# Binder replacements against a fasciclin domain-containing protein

The target is a fasciclin domain-containing protein from Hymenobacteraceae.

Target sequence: MKKYINCKQRFILAACALLLSSCDFAGLEFQKDDKYHYEVLDPKINMSAWDYINQPRADTLFNMAIQGVKYAGLEEEYKKQGRTFIIPTWTTFKRVNTSNGTLNSAAYFYKRKPDGTNATGWKDIPVETVRKFFLYHIVDGEYSFDELTPDNTVVTTLLDEADNKMTLRVLNDRNSRIEVNNYLNTKRTSSIRTSNLQVTNGVVHVTDNYYEPGVK

Starting minibinder: MDEIEKELKNISKLDLSPSDQKLIDESRRIYSQKEKSEDSRAMSILRYVGRNMKEEDKELFNIILQVLGDYEPRVGDQFIRAYLMGEDDQ

Folding the sequences together gives this model.
């Protein structure tokens, strides 16, 4: 088992090392045959947010989020119209310290069990806590690049609490990124990784971080 | 010299499962498209592997995506977008 996984792992790492070491890939050559530019808007996606994240090709990125949504009983919320869905990746939940392979303190599962130890799966976390997490990552209203500006837009999430606001603004860069929770009294702001995916029931923004309400 | 070619050669010496052999065979086909840059071929291999690998390898692949996004955010963002949008009609 471990010997065969190591050989496959070395292949995957070699491909990644090529990407990381290539100046041409990071700059000039990436533009030649690559159909994807952050400055080019994507065509509309002919499926709901729920169907989009459940695509077989997306499973590796979104399997943790899908399992969490199902654990919280929130599947139908991702099918309703007129919403913005901030979808976390695997890294949001299980980010590692690359020096030693342990769970990074920025990962959602870090010390998330009631006893203050690291969660290893969704069942280690009270279901109501997980419900609040996912409801905060669904915004009432469609916030694409047509609605957002470089100034903060205050939006309301589905979290059923008085402190349920979020700010969104477009960063002035070429990667079409959105800064979330640029509040004076909140924790560190963080950029959305892939933005402005227009699905049939709203807008999807993909993140490798997570967000929480500000101080009440 | 060529790290991808070296690893493909080493892996071909193993008695692989049918699904792993399919991953290697398709990776070999993509890499043989010499009209494309080495970086373009590496991107296409990563997209194919990520979309077709077994459950047991997904954690490692996600760690690789984390590292890519942390060290080269522009490349990482472009990869995730390409990975999600189905632009690998190879």
């Amino acid at each position: 088992m471990k010997k065969y996984i190591n050989c496959k792992q070395r292949f995957i790492l070699a491909a990644c090392a090529l990407l990381l070491s290539s100046c041409d890939f990071a700059g000039l050559e990436f533009q030649k045959d690559d159909k994807y530019h952050y400055e080019v808007l994507d065509p509309k996606i002919n499926m709901s947010a729920w169907d989009y994240i459940n695509q077989p090709r997306a499973d590796t990125l979104f399997n943790m989020a899908i399992q969490g949504v199902k654990y919280a009983g929130l599947e139908e919320e991702y099918k309703k119209q007129g919403r913005t869905f901030i979808i976390p990746t695997w890294t949001t939940f299980k980010r590692v310290n690359t020096s030693n392979g342990t769970l990074n303190s920025a990962a959602y599962f870090y010390k998330r069990k009631p006893d203050g130890t690291n969660a290893t799966g969704w069942k280690d976390i009270p279901v109501e806590t997980v419900r609040k997490f996912f409801l905060y990552h669904i915004v009432d209203g469609e916030y694409s690049f047509d609605e957002l500006t470089p100034d903060n837009t205050v939006v309301t999430t589905l979290l059923d609490e008085a402190d349920n606001k979020m700010t969104l603004r477009v960063l002035n860069d070429r990667n079409s990124r959105i800064e979330v929770n640029n509040y004076l009294n909140t924790k560190r702001t963080s950029s959305i990784r892939t933005s402005n995916l227009q699905v049939t029931n709203g807008v999807v923004h993909v993140t490798d971080n997570y967000y929480e309400p500000g101080v009440k | 010299m060529d790290e991808i070619e070296k690893e493909l050669k080493n892996i071909s010496k193993l008695d692989l499962s049918p699904s792993d052999q399919k991953l290697i065979d398709e990776s070999r086909r993509i890499y043989s498209q010499k009209e494309k840059s080495e970086d373009s071929r590496a991107m296409s291999i990563l997209r194919y592997v990520g979309r077709n690998m077994k459950e047991e390898d997904k954690e490692l692949f996600n760690i690789i995506l984390q590292v890519l996004g942390d060290y080269e955010p522009r490349v990482g963002d472009q990869f995730i977008r390409a990975y999600l949008m189905g632009e690998d009609d190879q």

All structures and binding changes here are computed predictions rather than measurements.

## Trial 1: A42G

How does A42G change affinity for the target? It probably leaves it unchanged, according to the prediction.

In the binder's third helix, Ala42 rests against target Leu19. Glycine, lacking the methyl group, only grazes target Leu18 and Leu19. The binder shifts and makes new contacts, including its Tyr31 with target Leu18, which may offset the loss. The starting design remains the baseline, meaning the best design so far.

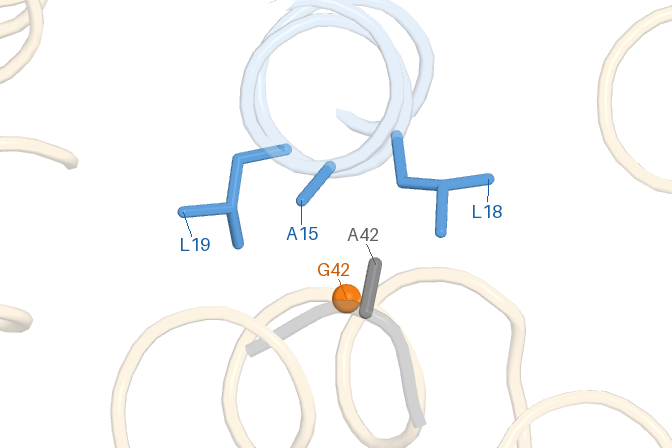
A42G near target Ala15, Leu18 and Leu19, with the old side chain gray, the new one orange and target residues blue. The close-ups each come from a single predicted structure, whose polar contacts are dashed; the text goes by what most predictions agree on, which may be fewer bonds.

## Trial 2: M53L

Assume M53L is introduced. Is binding to the target predicted to drop? Yes, it is predicted to drop sharply.

Met53, in a binder loop, lies against target Thr60. With leucine, the binder cannot be placed reliably, so there are no new contacts to interpret. Both residues are hydrophobic, but methionine's flexible, unbranched chain may fit where leucine's does not. Met53 stays.

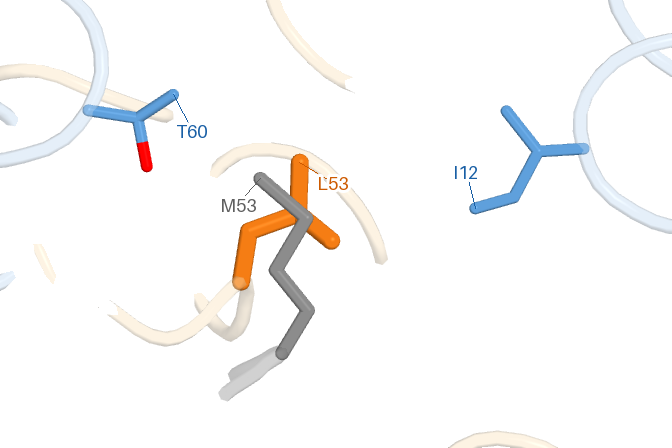
M53L laid onto the baseline's pose, with target Ile12 and Thr60.

## Trial 3: E38W

Might the E38W variant be expected to bind the target more poorly? No; predicted binding is similar.

Glu38, in the binder's third helix, only brushes target Leu18. The larger tryptophan settles against target Leu18 and Ser22, while binder Ile80 and Leu84 gain contacts with target Arg193 and Tyr52, respectively. An aromatic ring suits a leucine neighbor, yet the extra packing brings no clear benefit, and the replacement is not kept.

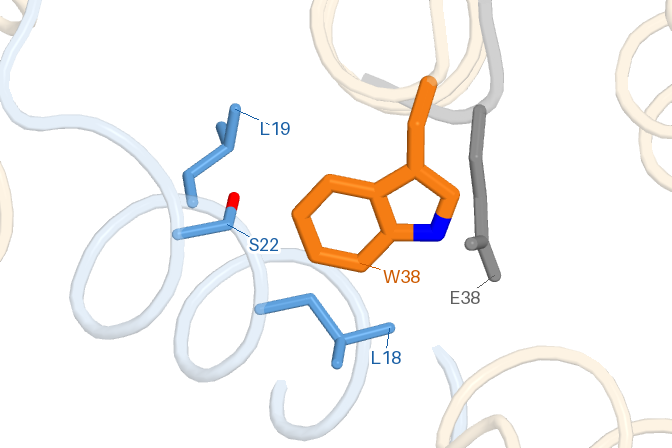
E38W beside target Leu18, Leu19 and Ser22.

## Trial 4: V49P

Can the V49P variant out-bind the baseline? No, it is predicted to fall short.

Val49, in the binder's third helix, makes a hydrophobic contact with target Ile12, whereas proline finds no lasting partner. The binder shifts, gaining a salt bridge to target Arg177 but losing contacts with target Leu13, Leu19 and Leu20. Proline lacks the backbone hydrogen-bond donor that a helix uses, so distortion is a plausible cause. Val49 stays.

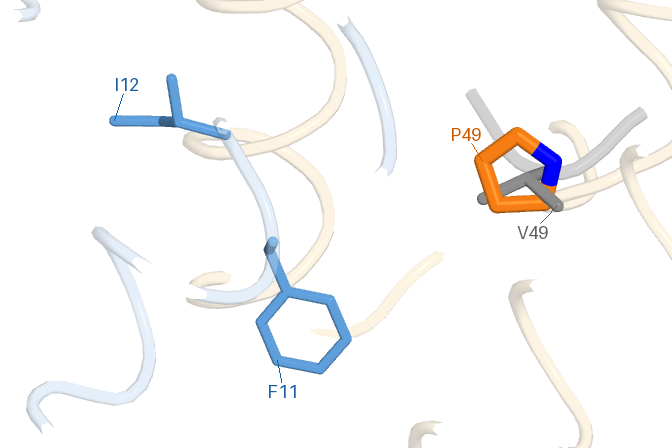
V49P with target Phe11 and Ile12.

## Trial 5: D70S

Does D70S make this design a weaker binder of the target? Yes, it is predicted to be much weaker.

Asp70, in the binder's fourth helix, forms a salt bridge with target Arg95, although it also sits near the negative target Asp208. Serine removes both the attraction and the possible repulsion, and hardly reaches Arg95 as the binder shifts. The result suggests that the bridge is worth more than the nearby like charge costs. Asp70 is retained.

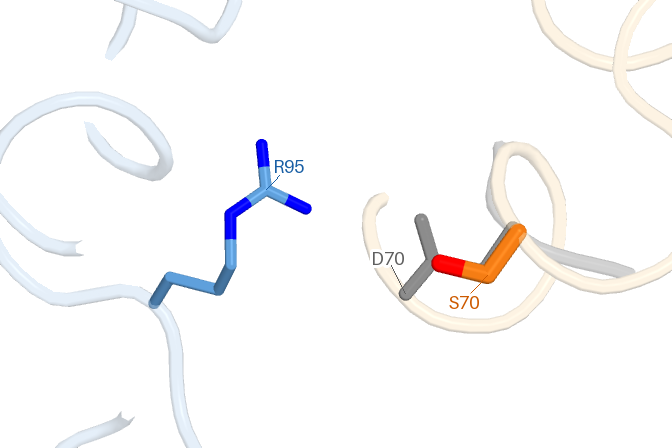
D70S beside target Arg95.

## Trial 6: M85L

How does M85L change affinity for the target? It probably raises it, according to the prediction.

Met85, in the binder's fifth helix, skims several target residues without settling against any. Leucine sits against target Pro43 and Leu197, and its compact, branched shape may suit this nonpolar patch better. Elsewhere, the backbone of binder Pro73 gains a hydrogen bond to target Arg193, while binder Arg81 loses contact with target Thr194. M85L enters the baseline.

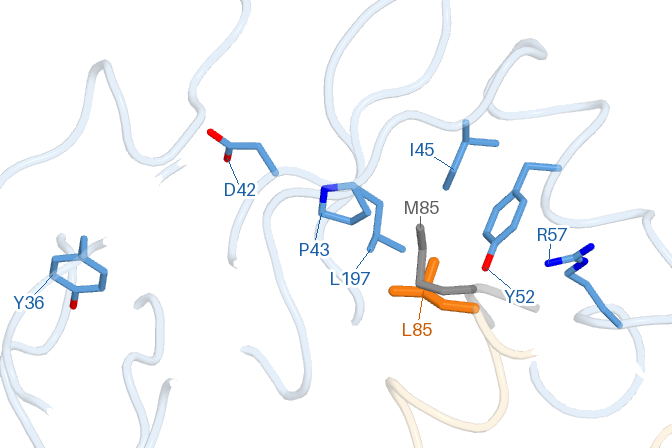
M85L among target Tyr36, Asp42, Pro43, Ile45, Tyr52, Arg57 and Leu197.

## Trial 7: E87I

Assume E87I is introduced. Is binding to the target predicted to drop? Yes, it is predicted to drop.

Glu87, in the binder's terminal loop, has no stable target contact in this baseline. Isoleucine leans on target His37, and binder Arg81 meets target Tyr38, while binder Ile4 loses target Ala14. These contacts do not clearly explain the decline. The baseline is unchanged.

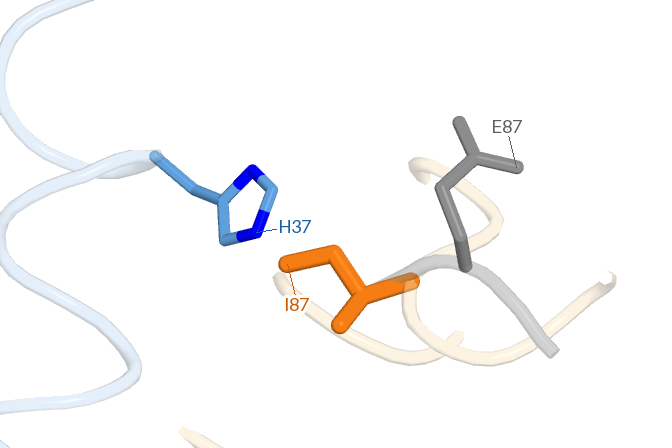
E87I near target His37, with the old binder laid onto the new pose.

## Trial 8: G50A+E87I

Might the G50A+E87I variant be expected to bind the target more poorly? No; it is expected to bind better.

Gly50, in the binder's third helix, makes a backbone hydrogen bond to target Thr60. After the replacements, neither Ala50 nor Ile87 holds a consistent target contact. The pose shifts and the binder's first helix changes partners: its Ile4 leaves target Ala14, Ala15 and Leu18, its Glu7 hydrogen-bonds to target Thr98, and its Asn10 meets target Thr98 and Ser99.

Since E87I alone does worse on the same baseline, G50A appears to make the difference, at least alongside Ile87. Alanine favors a helix more than glycine does and may act through the binder's shape. Both replacements are carried forward.

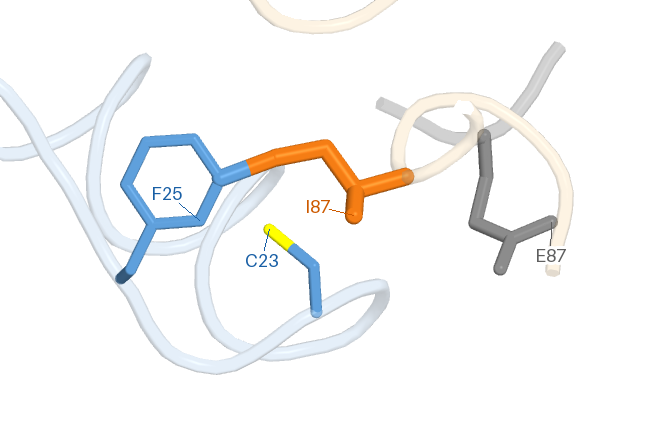
E87I from G50A+E87I, with target Cys23 and Phe25 and the old binder laid onto the new pose.

## Trial 9: E59V

Can the E59V variant out-bind the baseline? Yes, it is predicted to.

Glu59, in the binder's fourth helix, lies against target Trp90, and valine keeps that partner. A nonpolar side chain plausibly suits the aromatic ring better, since it avoids the cost of partly shielding a charge from water. The pose also shifts, and binder Arg74 stops packing against target Arg174, so the effect may not be purely local. E59V joins the baseline.

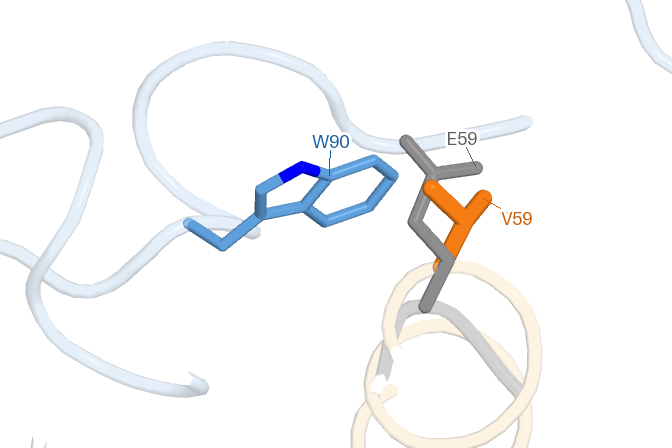
E59V beside target Trp90.

## Trial 10: Y83W

Does Y83W make this design a weaker binder of the target? No, modelled binding is essentially unchanged.

Tyr83, in the binder's fifth helix, hydrogen-bonds with target Arg57 and nestles against it and target Leu61. Tryptophan preserves these interactions, suggesting that either aromatic residue with a hydrogen-bond donor can serve. With a shift in pose, binder Asn10 gains a hydrogen bond to target Thr98 and binder Met53 loses target Thr60. Tyr83 stays.

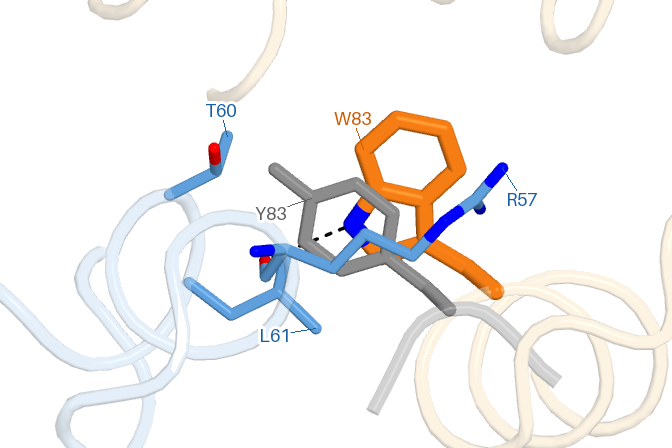
Y83W with target Arg57, Thr60 and Leu61.

## Trial 11: K36P+Q66I

How does K36P+Q66I change affinity for the target? It is predicted to lower it greatly.

Lys36, in a binder loop, has no regular target partner. Gln66, in the binder's fourth helix, fits against target Thr91 and Arg95 and hydrogen-bonds to the backbone of target Val96. The variant yields no trustworthy pose. Isoleucine's side chain cannot make that bond, but proline could also disturb the loop, so neither can be singled out. Neither is kept.

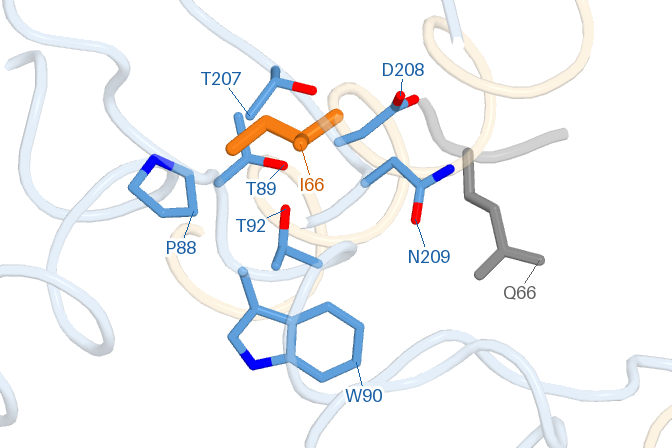
Q66I from K36P+Q66I, laid onto the baseline's pose, with target Pro88, Thr89, Trp90, Thr92, Thr207, Asp208 and Asn209.

## Trial 12: E7K

Assume E7K is introduced. Is binding to the target predicted to drop? Yes, a large drop is predicted.

Glu7, in the binder's first helix, accepts a hydrogen bond from target Thr98. Lysine reverses the charge, cannot accept that bond, and merely brushes target Ile5. Binder Asn10 and Ile11 also leave the target's Thr98 loop, while new contacts form at target Phe11 and Leu19. The glutamate may therefore hold its helix against that loop, and it is retained.

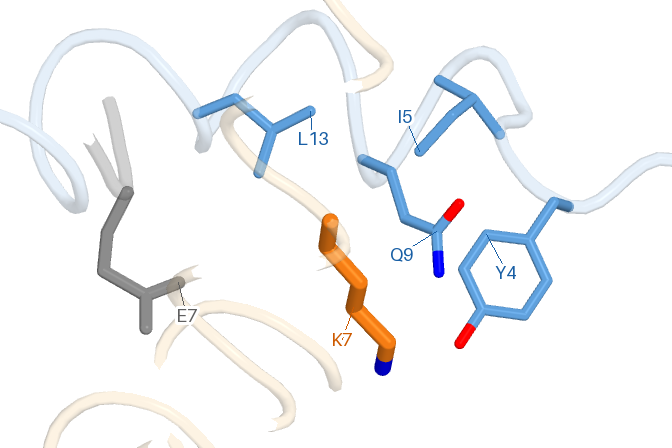
E7K with target Tyr4, Ile5, Gln9 and Leu13, the old binder laid onto the new pose.

## Trial 13: G69S

Might the G69S variant be expected to bind the target more poorly? No; similar binding is expected.

Gly69, in the binder's fourth helix, hydrogen-bonds through its backbone to target Arg193. With serine, the pose shifts and only a glancing contact remains. The bond seems dispensable, perhaps because other binder residues also engage that arginine. The baseline keeps Gly69.

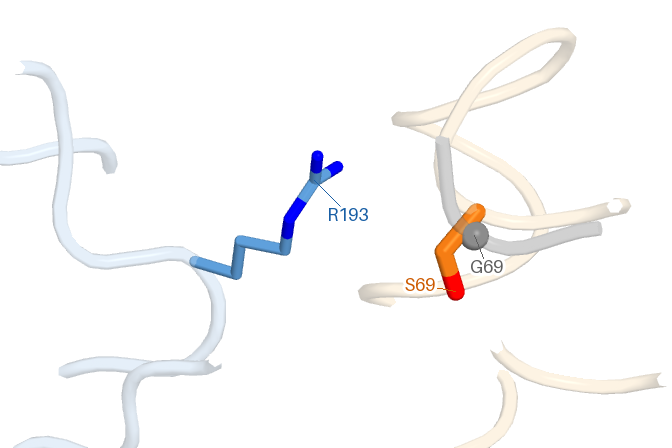
G69S beside target Arg193.

## Trial 14: D70Q

Can the D70Q variant out-bind the baseline? No, its predicted binding falls short.

Binder Asp70's salt bridge to target Arg95 gives way to a faint contact, and binder Met53 loses target Thr60 as the pose shifts. Glutamine is longer than serine but likewise neutral. Both do worse than their respective baselines, which suggests that this position needs the negative charge and that polarity alone is insufficient. Asp70 stays.

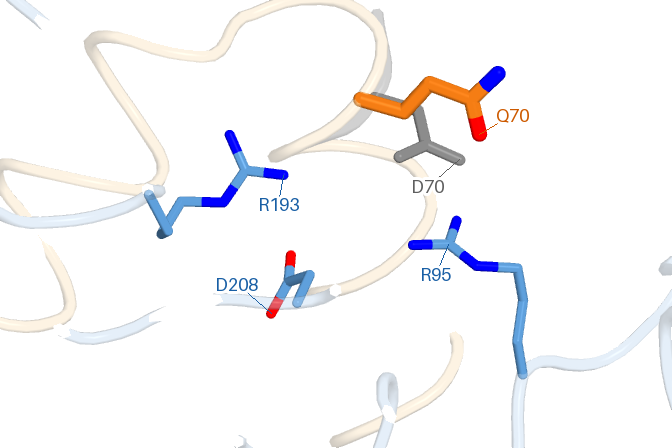
D70Q with target Arg95, Arg193 and Asp208.

## Trial 15: Q78M

Does Q78M make this design a weaker binder of the target? No, computed binding is about the same.

Gln78, in the binder's fifth helix, has no persistent target contact in this baseline. Methionine reaches target Val40, a reasonable hydrophobic pairing that apparently adds little. The replacement is not carried forward.

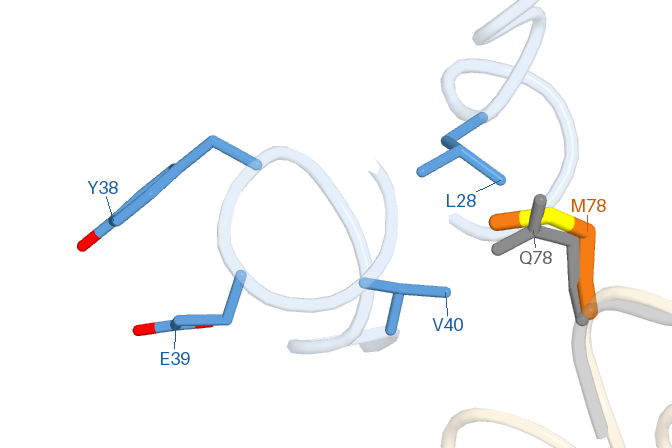
Q78M near target Leu28, Tyr38, Glu39 and Val40.

## Trial 16: S37E+G76K

How does S37E+G76K change affinity for the target? The predicted affinity falls steeply.

Neither serine nor glutamate at binder loop position 37 engages the target steadily. Gly76, in the binder's fifth helix, just grazes target Arg193, whereas lysine forms a salt bridge with target Asp208 in a different binding pose. A long, positive side chain may be hard to accommodate beside that arginine, though the replacements are not tested separately. Both are discarded.

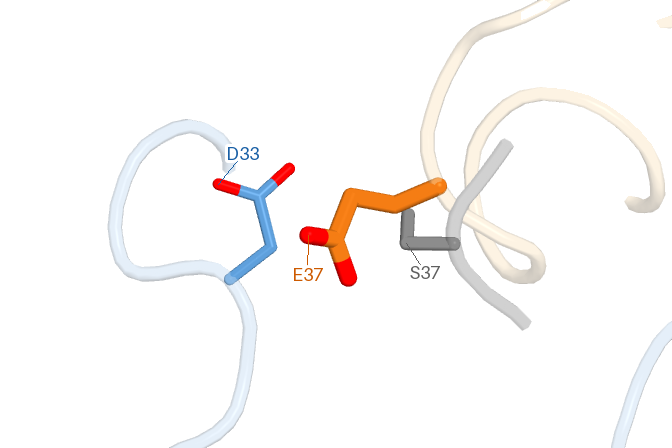
S37E from S37E+G76K near target Asp33, with the old binder laid onto the new pose.

## Trial 17: D89S

Assume D89S is introduced. Is binding to the target predicted to drop? No, it is predicted to stay level.

Asp89, in the binder's terminal loop, forms a salt bridge with target Arg57, while serine has no lasting partner. Binder Asp88 also pairs with that arginine in the baseline, which may make this bridge redundant. A new hydrogen bond from binder Asn10 to target Thr98 could also compensate. Asp89 stays.

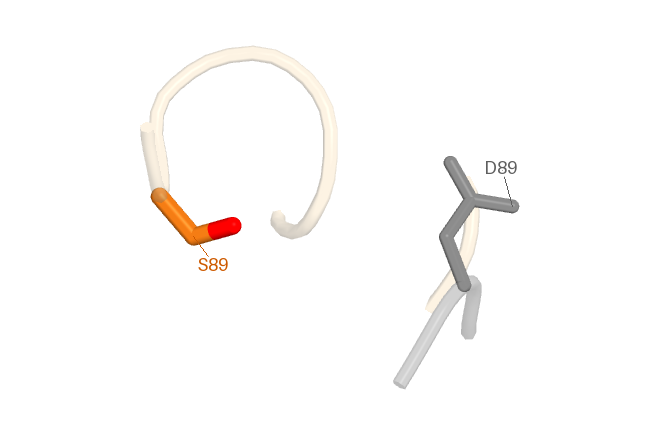
D89S, with the old binder laid onto the new pose and no target residue near enough to draw.

## Trial 18: L14M

Might the L14M variant be expected to bind the target more poorly? No; binding is expected to be similar.

Leu14, in the loop after the binder's first helix, rests on target Asn100. As the pose shifts, methionine rests on target Thr98 instead. Trading partners within the same target loop appears to be an even exchange, and Leu14 is retained.

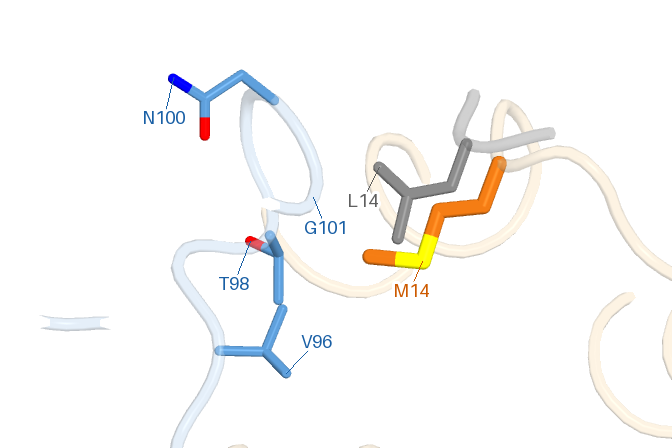
L14M with target Val96, Thr98, Asn100 and Gly101.

## G50A+E59V+M85L+E87I

The best design overall is the baseline from trial 9, carrying G50A+E59V+M85L+E87I. It is predicted to bind far better than the starting design, and its interface is modelled with confidence.

Final sequence: MDEIEKELKNISKLDLSPSDQKLIDESRRIYSQKEKSEDSRAMSILRYVARNMKEEDKVLFNIILQVLGDYEPRVGDQFIRAYLLGIDDQ

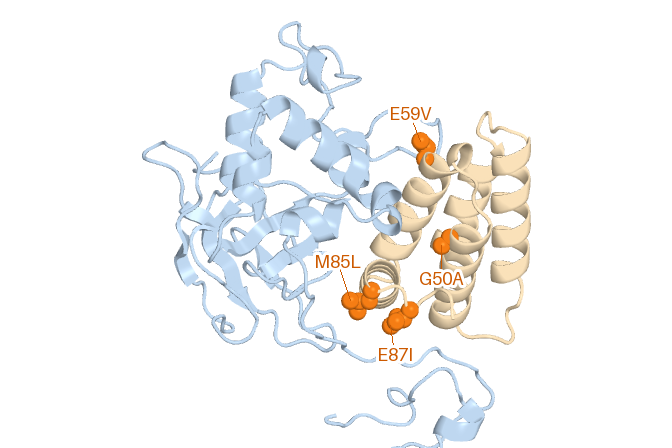
The whole final complex, with the target pale blue, the binder pale orange and side chains that differ from the start as orange spheres.

## What this target wants from a binder

The predictions favor an interface carried mainly by the binder's fourth and fifth helices. On the fourth, they favor nonpolar Val59 against target Trp90 and negative Asp70 opposite target Arg95. Binder Asn62 and Gln66 add hydrogen bonds to the target backbone, though their individual value is untested.

On the binder's fifth helix, they favor leucine at 85, beside target Pro43 and Ile45 in the final design, and accept tyrosine or tryptophan at 83, against target Arg57 and Leu61. Between them, binder Leu84 covers target Ala58, Leu61 and Phe62. Elsewhere in the binder, they favor a hydrogen-bond acceptor at 7 for target Thr98, methionine over leucine at 53, and alanine at 50 when paired with Ile87.

The predictions argue against neutralizing binder Asp70, reversing the charge of its Glu7, or placing proline at 49 in its third helix. They also disfavor E87I alone and the pairs K36P+Q66I and S37E+G76K. Extra packing at binder positions 38 and 78 brings no clear predicted gain, so matching chemistry at the main contacts appears to matter more than adding new ones.